# Design review: a nanobody against a DUF4325 domain

Target, a DUF4325 domain-containing protein from Campylobacterales: MSVVRIKDFLESDFAGSRKVGEIVREDIQNKLSKRNNGVTLDFVGVNMITQSFGDEIIGIMTRVHGIAFIKHNIRLVNHNNDIKDILNYVVRYSKKHFNEDVA

Starting nanobody: QVQLVESGGGSVQPGESLRLSCQASGRIFSFLDMAWYRQAPGKQRELVARIRFLGSTEYGDSAWGRFTISRDNTRNTVYLQMTSLNVEDTAVYYCNGDFDVFPSPGGGSDYWGRGTQVTVSS

Folding the sequences together gives this model.
């Protein structure tokens, strides 16, 4: 099981940058391409994320691959409840509104 | 937070029908997977029916062919239409809402109503 430590990409306990999120997503995707046993996102040291950061790291992949892919390949550890709720929302929003975002 | 309130329970005779309703609070109802569970005295809680946030449905063995789950996202309400009721359907029926996508320890954003009693007796 590959691990992505979110804090390693941050200078604080807050993840709000889409640019940082893009780098994290590329690392996730790279690890998934090399192993078929999924990726664990480790939120140790992270107190807060934004919806835009969450969309960059998970939402985009949900729109490309679907919710089943996310459920099968992505695990969360050491997150607080606010982080989990944001990621749940981003995934379900992406799936529900996929065709409405093509503009 | 989501609060779920069931209604429509009561006492009926075998062969009769009931419709249960579950009203949800909050703005995330349309993103929840909704379900009805039931628990009879001395038995484990069991799935009756589920409706996913995108509309697909699943039925427990005891409900198949007799019960129908539906939702109205404009009214924040999920329904269970029960027909051909028999005495084995006597139970407390619970509304459930599930927001979790990610497998993780300790559950997550799982919401339960207090339940509504359904009693089927002659």
């Amino acid at each position: 099981m590959s691990v992505v430590r979110i804090k390693d990409f941050l200078e604080s306990d807050f993840a709000g940058s889409r640019k940082v999120g893009e780098i994290v997503r590329e690392d996730i995707q790279n690890k998934l391409s090399k192993r078929n046993n999924g990726v664990t996102l480790d939120f140790v040291g992270v107190n807060m994320i934004t919806q835009s950061f969450g969309d960059e790291i998970i939402g985009i992949m949900t729109r490309v691959h679907g919710i089943a892919f996310i459920k099968h390949n992505i695990r969360l550890v050491n997150h607080n409840n606010d982080i989990k709720d944001i990621l749940n929302y981003v995934v379900r929003y992406s799936k529900k509104h996929f065709n409405e975002d093509v503009a | 937070q989501v609060q779920l309130v069931e209604s429509g329970g009561g006492s009926v005779q075998p062969g009769e029908s009931l419709r249960l309703s579950c009203q949800a609070s909050g703005r995330i109802f349309s993103f929840l997977d909704m379900a009805w569970y039931r628990q009879a005295p001395g038995k484990q809680r069991e799935l009756v029916a589920r409706i996913r946030f995108l509309g697909s449905t699943e039925y427990g063995d005891s409900a198949w062919g007799r019960f129908t789950i539906s939702r109205d996202n404009t009214r924040n309400t999920v329904y269970l239409q029960m027909t051909s009721l028999n005495v084995e359907d006597t139970a407390v029926y619970y509304c459930n809402g599930d927001f979790d996508v990610f497998p993780s320890p300790g559950g997550g954003s799982d919401y339960w109503g207090r339940g509504t009693q359904v009693t089927v007796s002659s």

The site combines a lysine-rich target helix (K84 to H97), helical residues I67, I70 and K71, and a strand (I74 to V77) leading into a loop. The binder approaches with all three CDRs, chiefly CDR3. Every structure and binding verdict here comes from computation, not experiment. Numbering is sequential along each chain. Mutations are always in the binder, and each candidate is built on and compared with the best design so far.

## 1. D100S and S104N

In CDR3, D100 forms a salt bridge with target K84, and S104 hydrogen-bonds to the same lysine. The candidate ranks worse and is dropped. It has no reliable pose, perhaps because both links to K84 change at once.

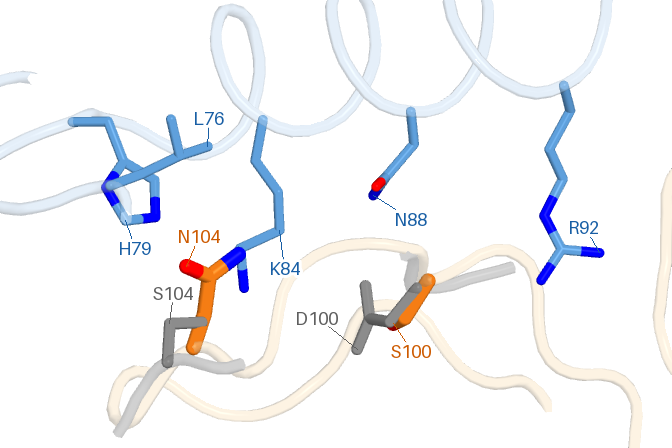
D100S and S104N near target K84, N88 and R92, with old side chains gray, new ones orange and target residues blue. These views use one predicted model apiece and draw its polar contacts as dashes; the discussion ignores those that don't recur across predictions.

## 2. L32N and F53Y

L32 in CDR1 grazes target R92, while F53 in CDR2 rests against target I67, R92 and K95. The pair is predicted to be deleterious. Placement becomes uncertain, so contacts cannot show which added polar group is responsible.

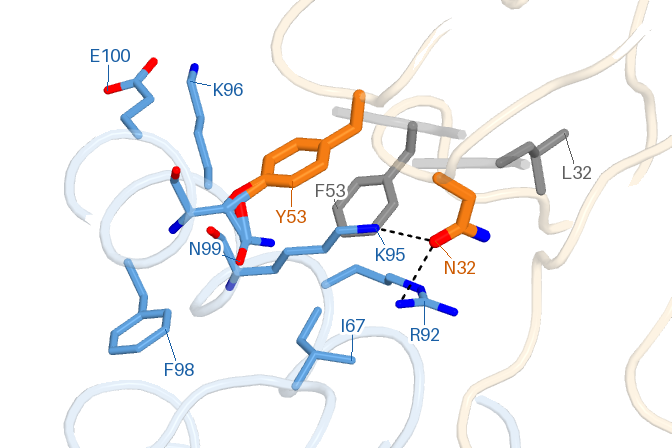
F53Y and L32N with target I67, R92, K95 and K96.

## 3. F99Y and F102L

CDR3's F99 lies on target N88, Y89 and R92. F102 fills a largely hydrophobic pocket of target I70, I74, L76, L87, N88 and V91. This candidate underperforms in silico, with no dependable pose to explain why.

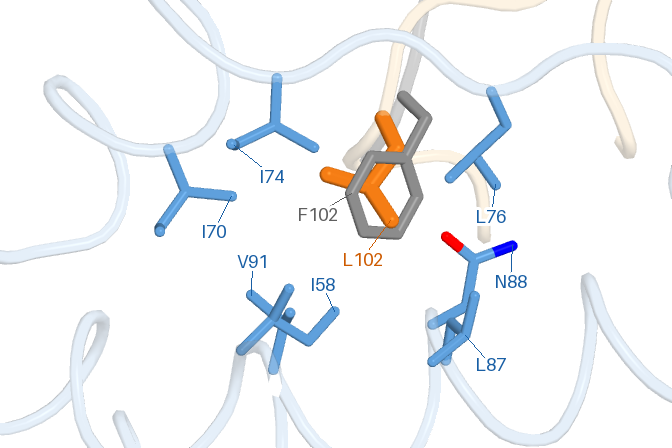
F102L among target I70, I74, L76, L87 and V91.

## 4. D100Y and V101I

D100 pairs with target K84, and V101 nestles against target I67, K71, V91 and R92. A weaker binder is expected, so the starting design stays. The pose is unresolved; losing the charge pair or crowding the helices could be the cause.

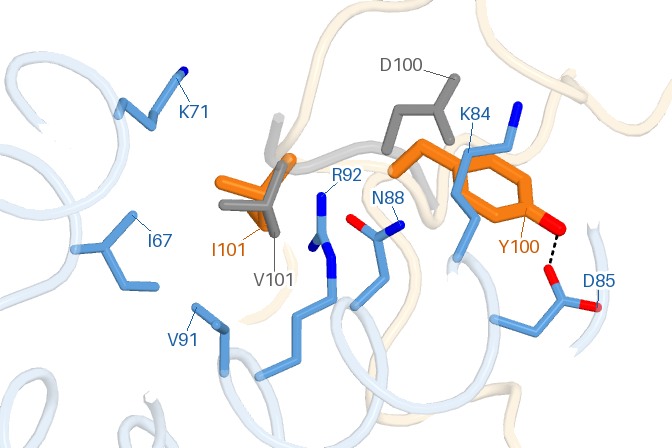
V101I and D100Y near target I67, K71, K84 and V91.

## 5. F102I and G106K

F102 occupies the pocket between target strand and helices, while G106 makes no lasting contact. The modelled interface improves, and both mutations are kept. I102 reaches target I58 and gains a backbone hydrogen bond to N88, while binder P103 now bonds backbone to backbone with target L76. K106 only brushes target K84. The smaller, branched side chain may seat the loop better, though its effect is not isolated.

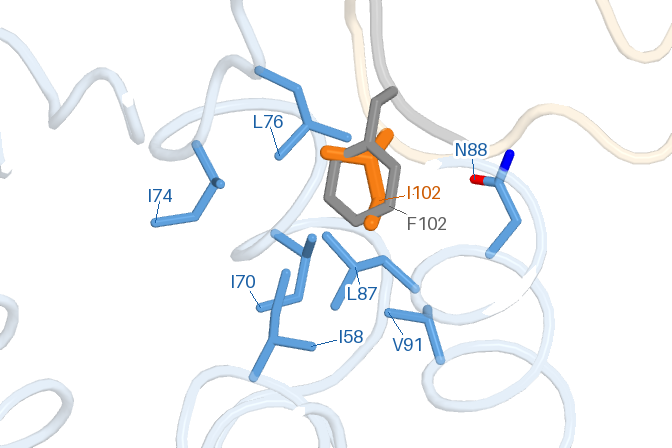
F102I with target I58, I74, L76, L87 and V91.

## 6. F99L and G108S

F99 now covers target D85, N88, Y89 and R92; G108 skims target K84. The candidate ranks better and becomes the best design so far. L99 keeps its backbone bond to R92 but stops packing against it, and S108 remains peripheral. Binder I28 gains target Y89 and binder S104 bonds to target H79, although other contacts lapse. A small resettling may explain the gain.

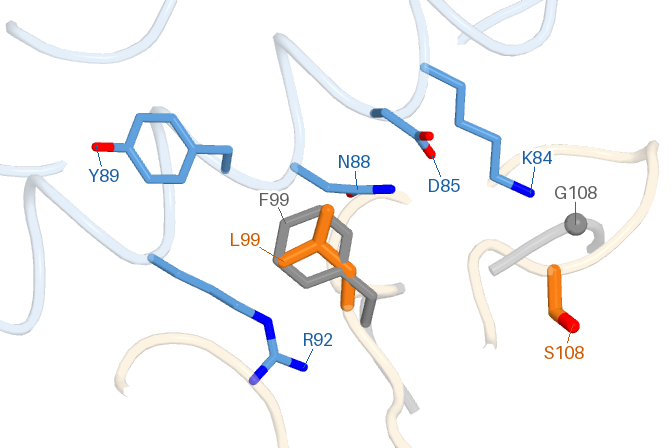
F99L and G108S beside target K84, D85, N88, Y89 and R92.

## 7. D98Q and I102L

D98 in CDR3 has only slight contact with target R92, and I102 sits in the pocket. Together the mutations are predicted to be deleterious. Q98 stays marginal. L102 picks up target I70 but loses I58 and V91, and binder P103 leaves target K71. The altered fit may contribute, but glutamine could also be responsible.

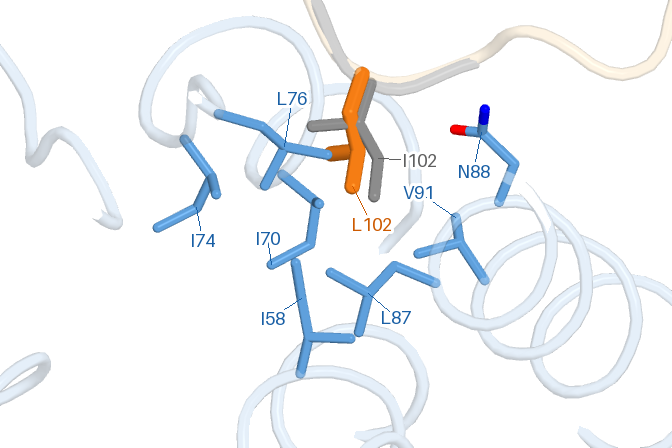
I102L among target I58, I70, L76, L87 and V91.

## 8. D98N and P105D

D98 grazes target R92, and P105 leans on V77 of the target strand. This candidate outperforms in silico, so both mutations carry forward. N98 is still marginal. D105 retains V77, bonds backbone to backbone with target L76 and hydrogen-bonds to the backbone of N78. Replacing proline frees a backbone NH, which plausibly helps pairing along the strand, while the carboxylate can accept a further bond.

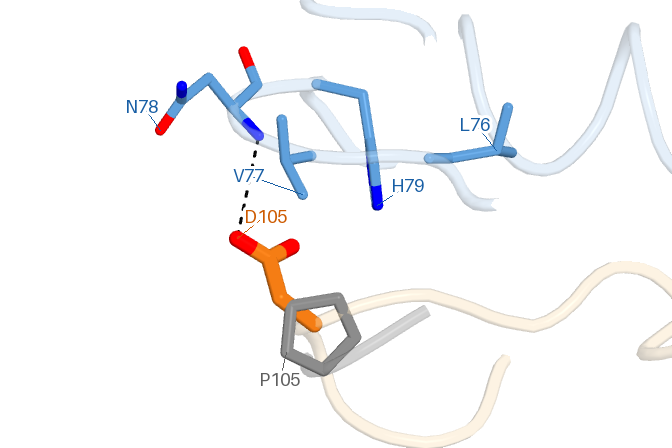
P105D alongside target L76, V77, N78 and H79.

## 9. F53E and G107P

F53 lies across target R92, K95 and K96, and G107's backbone bonds to target K84. The modelled interface deteriorates. P107 keeps that bond, while E53 trades its packing for a salt bridge with R92. Covering these long side chains may be worth more than pairing with one charge, although proline could also strain the loop.

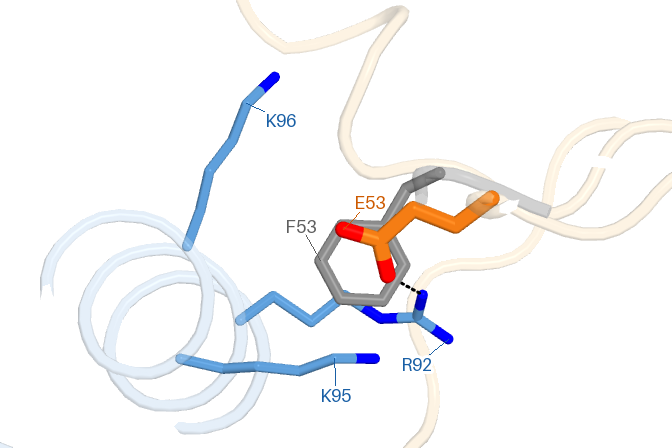
F53E facing target R92, K95 and K96.

## 10. I102T and D105E

I102 fills the pocket, and D105 holds target L76 to N78. The candidate ranks far worse and has no trustworthy pose. Threonine would put a hydroxyl among hydrocarbons, and glutamate may overshoot the N78 backbone.

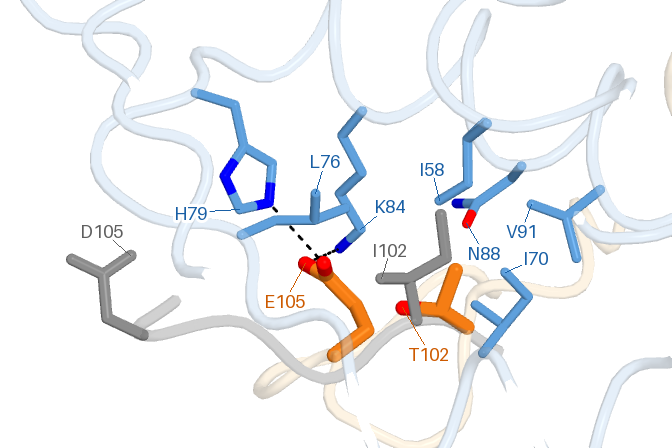
I102T and D105E near target I58, I70, L76, H79 and V91.

## 11. I102L and K106G

I102 lines the pocket, while K106 rests on target H79. The pair is predicted to be neutral and is not adopted. L102 keeps target L76, L87 and V91 but loses I58, I70 and I74, and G106 hardly engages. Binder S104 gains packing on target L76 and a bond to K84, possibly compensating. Leucine thus appears tolerable in this setting.

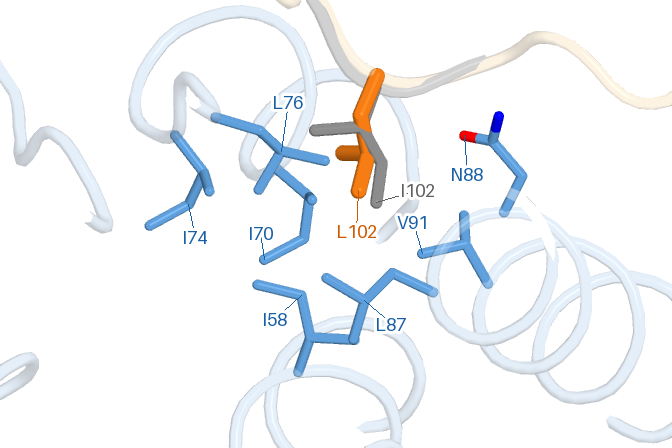
I102L with target I58, I70, I74, L76, L87 and V91.

## 12. D105I and S109Y

D105 bonds along the target strand, whereas S109 in CDR3 skirts target K84 and D85. A much weaker binder is expected. No convincing pose emerges; isoleucine has no side-chain group to bond with N78, and tyrosine may crowd the helix.

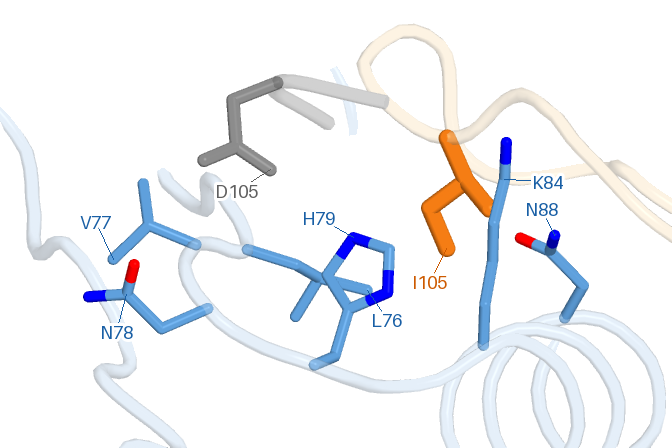
D105I, laid onto the earlier design's pose, near target L76, V77, N78 and H79.

## 13. L99N and S104R

L99 packs against target D85, N88, Y89 and R92, and S104 sits between target H79 and K84. The candidate underperforms badly in silico, and its placement is unclear. Asparagine removes nonpolar surface, while arginine would bring bulk and like charge to K84. Either could be costly.

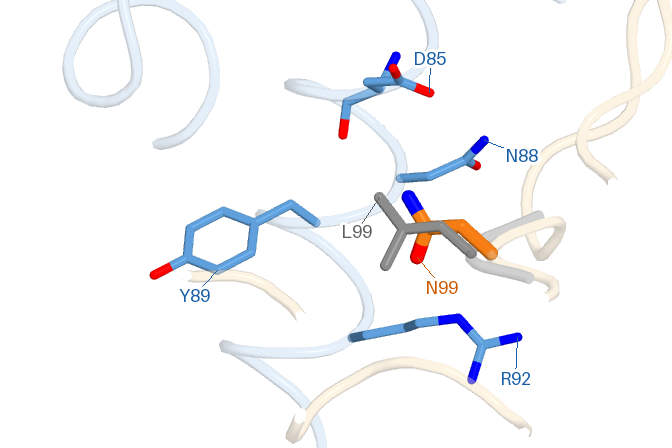
L99N over target D85, N88, Y89 and R92.

## 14. F53I and D100S

F53 covers target R92, K95 and K96, and D100 pairs with target K84. These mutations are predicted to be strongly deleterious. I53 merely grazes R92. S100 keeps the backbone bond to R92 but has no salt bridge, and binder G107 also releases K84. Weakening both ends of the helix contact probably explains the large drop.

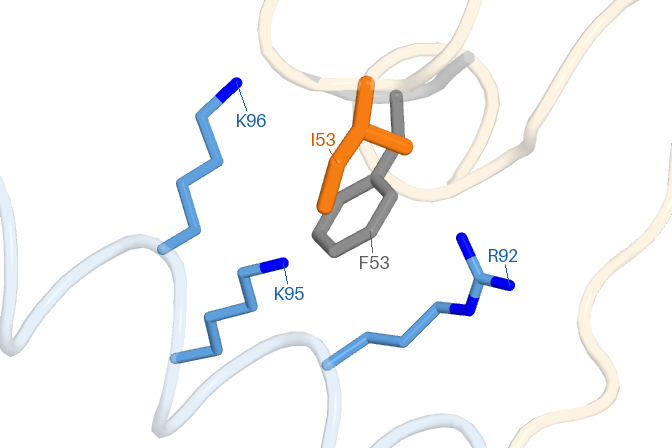
F53I beside target R92, K95 and K96.

## 15. L54E and S104G

L54 in CDR2 packs against target K95 and K96; S104 bonds to target H79 and touches K84. The result ranks worse. E54 finds no stable partner despite the nearby lysines, G104 loses the hydrogen bond, and binder F53 slips off K96. Both losses plausibly contribute.

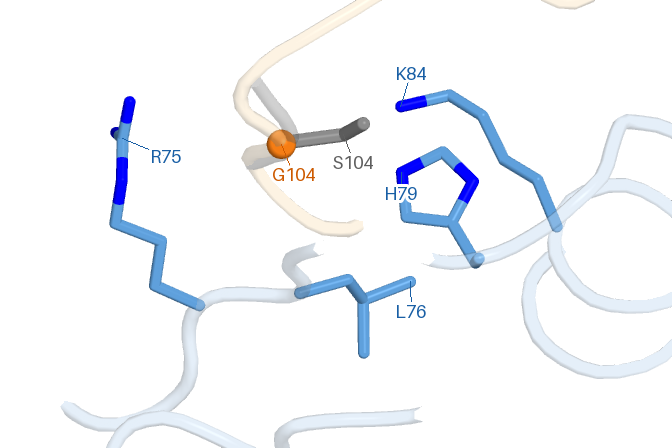
S104G near target L76, H79 and K84.

## 16. D33Y and P103Q

D33 in CDR1 forms a salt bridge with target R92. P103 touches target K71 and R75, and its backbone bonds to L76. The modelled interface deteriorates sharply, leaving no credible pose. The missing charge pair or a more flexible CDR3 could account for this.

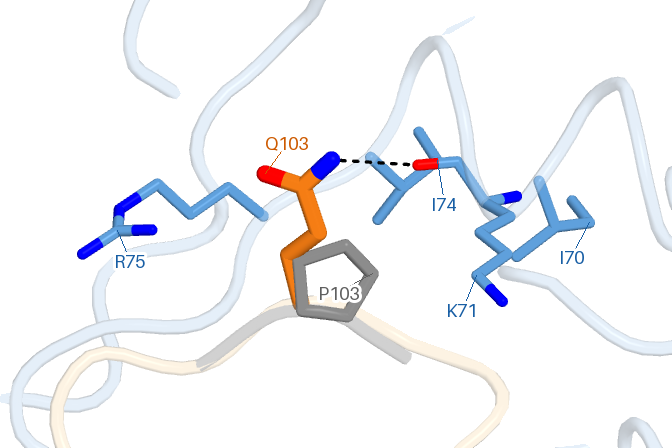
P103Q near target I70, K71, I74 and R75.

## 17. L32D and V101D

L32 is marginal to target R92, while V101 packs against target I67, K71, N88 and V91. This candidate ranks far worse, and its pose is undetermined. Burying aspartate against I67 and V91 is likely unfavorable, and D32 might disturb CDR1 itself.

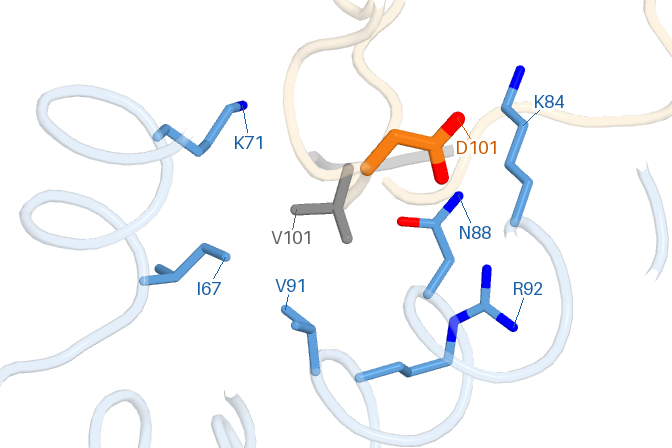
V101D among target I67, K71, N88 and V91.

## 18. N98D and D105V

N98 brushes target R92, and D105 bonds to target L76 and N78. A weaker binder is expected. D98 remains marginal, but V105 loses both bonds and only skims L76 and V77. Valine has a backbone NH too, so the aspartate side chain may be what secures this segment, though reverting position 98 confounds the comparison.

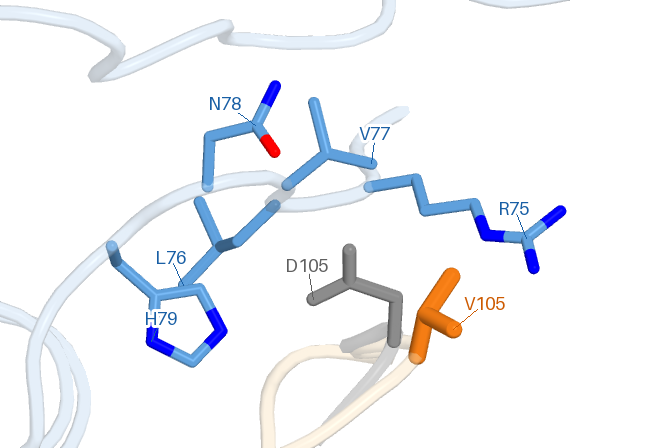
D105V alongside target L76, V77 and N78.

## The final design

Candidate 8 is the overall best, carrying D98N, F99L, F102I, P105D, G106K and G108S. It ranks far better than the start, and its predicted interface is moderately confident.

Final sequence: QVQLVESGGGSVQPGESLRLSCQASGRIFSFLDMAWYRQAPGKQRELVARIRFLGSTEYGDSAWGRFTISRDNTRNTVYLQMTSLNVEDTAVYYCNGNLDVIPSDKGSSDYWGRGTQVTVSS

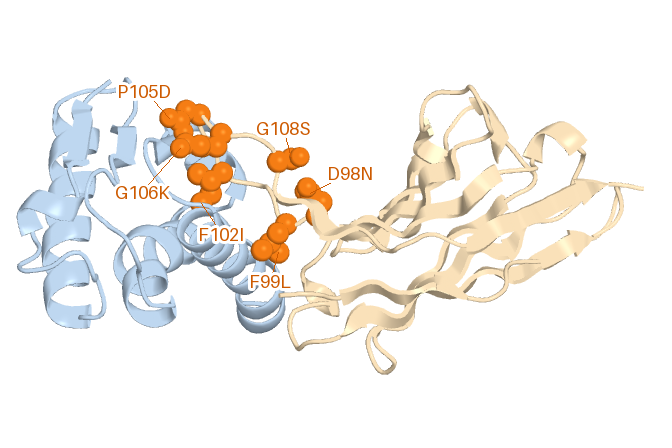
The final complex, with the target pale blue, the binder pale orange and mutated side chains as orange spheres.

## What this target wants

Because mutations came in pairs, individual preferences are inferences. The predictions favor a nonpolar CDR3 core: leucine at binder position 99 against target Y89, valine at 101 against I67 and V91, and isoleucine at 102 in the pocket, where leucine is sometimes tolerated. Binder P103, S104 and D105 then follow target L76 to H79 through hydrogen bonds.

On the basic helix, the models favor binder D33 and D100 paired with target R92 and K84, and binder F31, F53 and L54 covering the helix's far end. Positions 98, 106 and 108 look peripheral.

The predictions argue against polar residues in the core, hydrophobic ones at 105, and removing either salt bridge. They also discourage swapping packing residues for acids simply because the target surface is positive.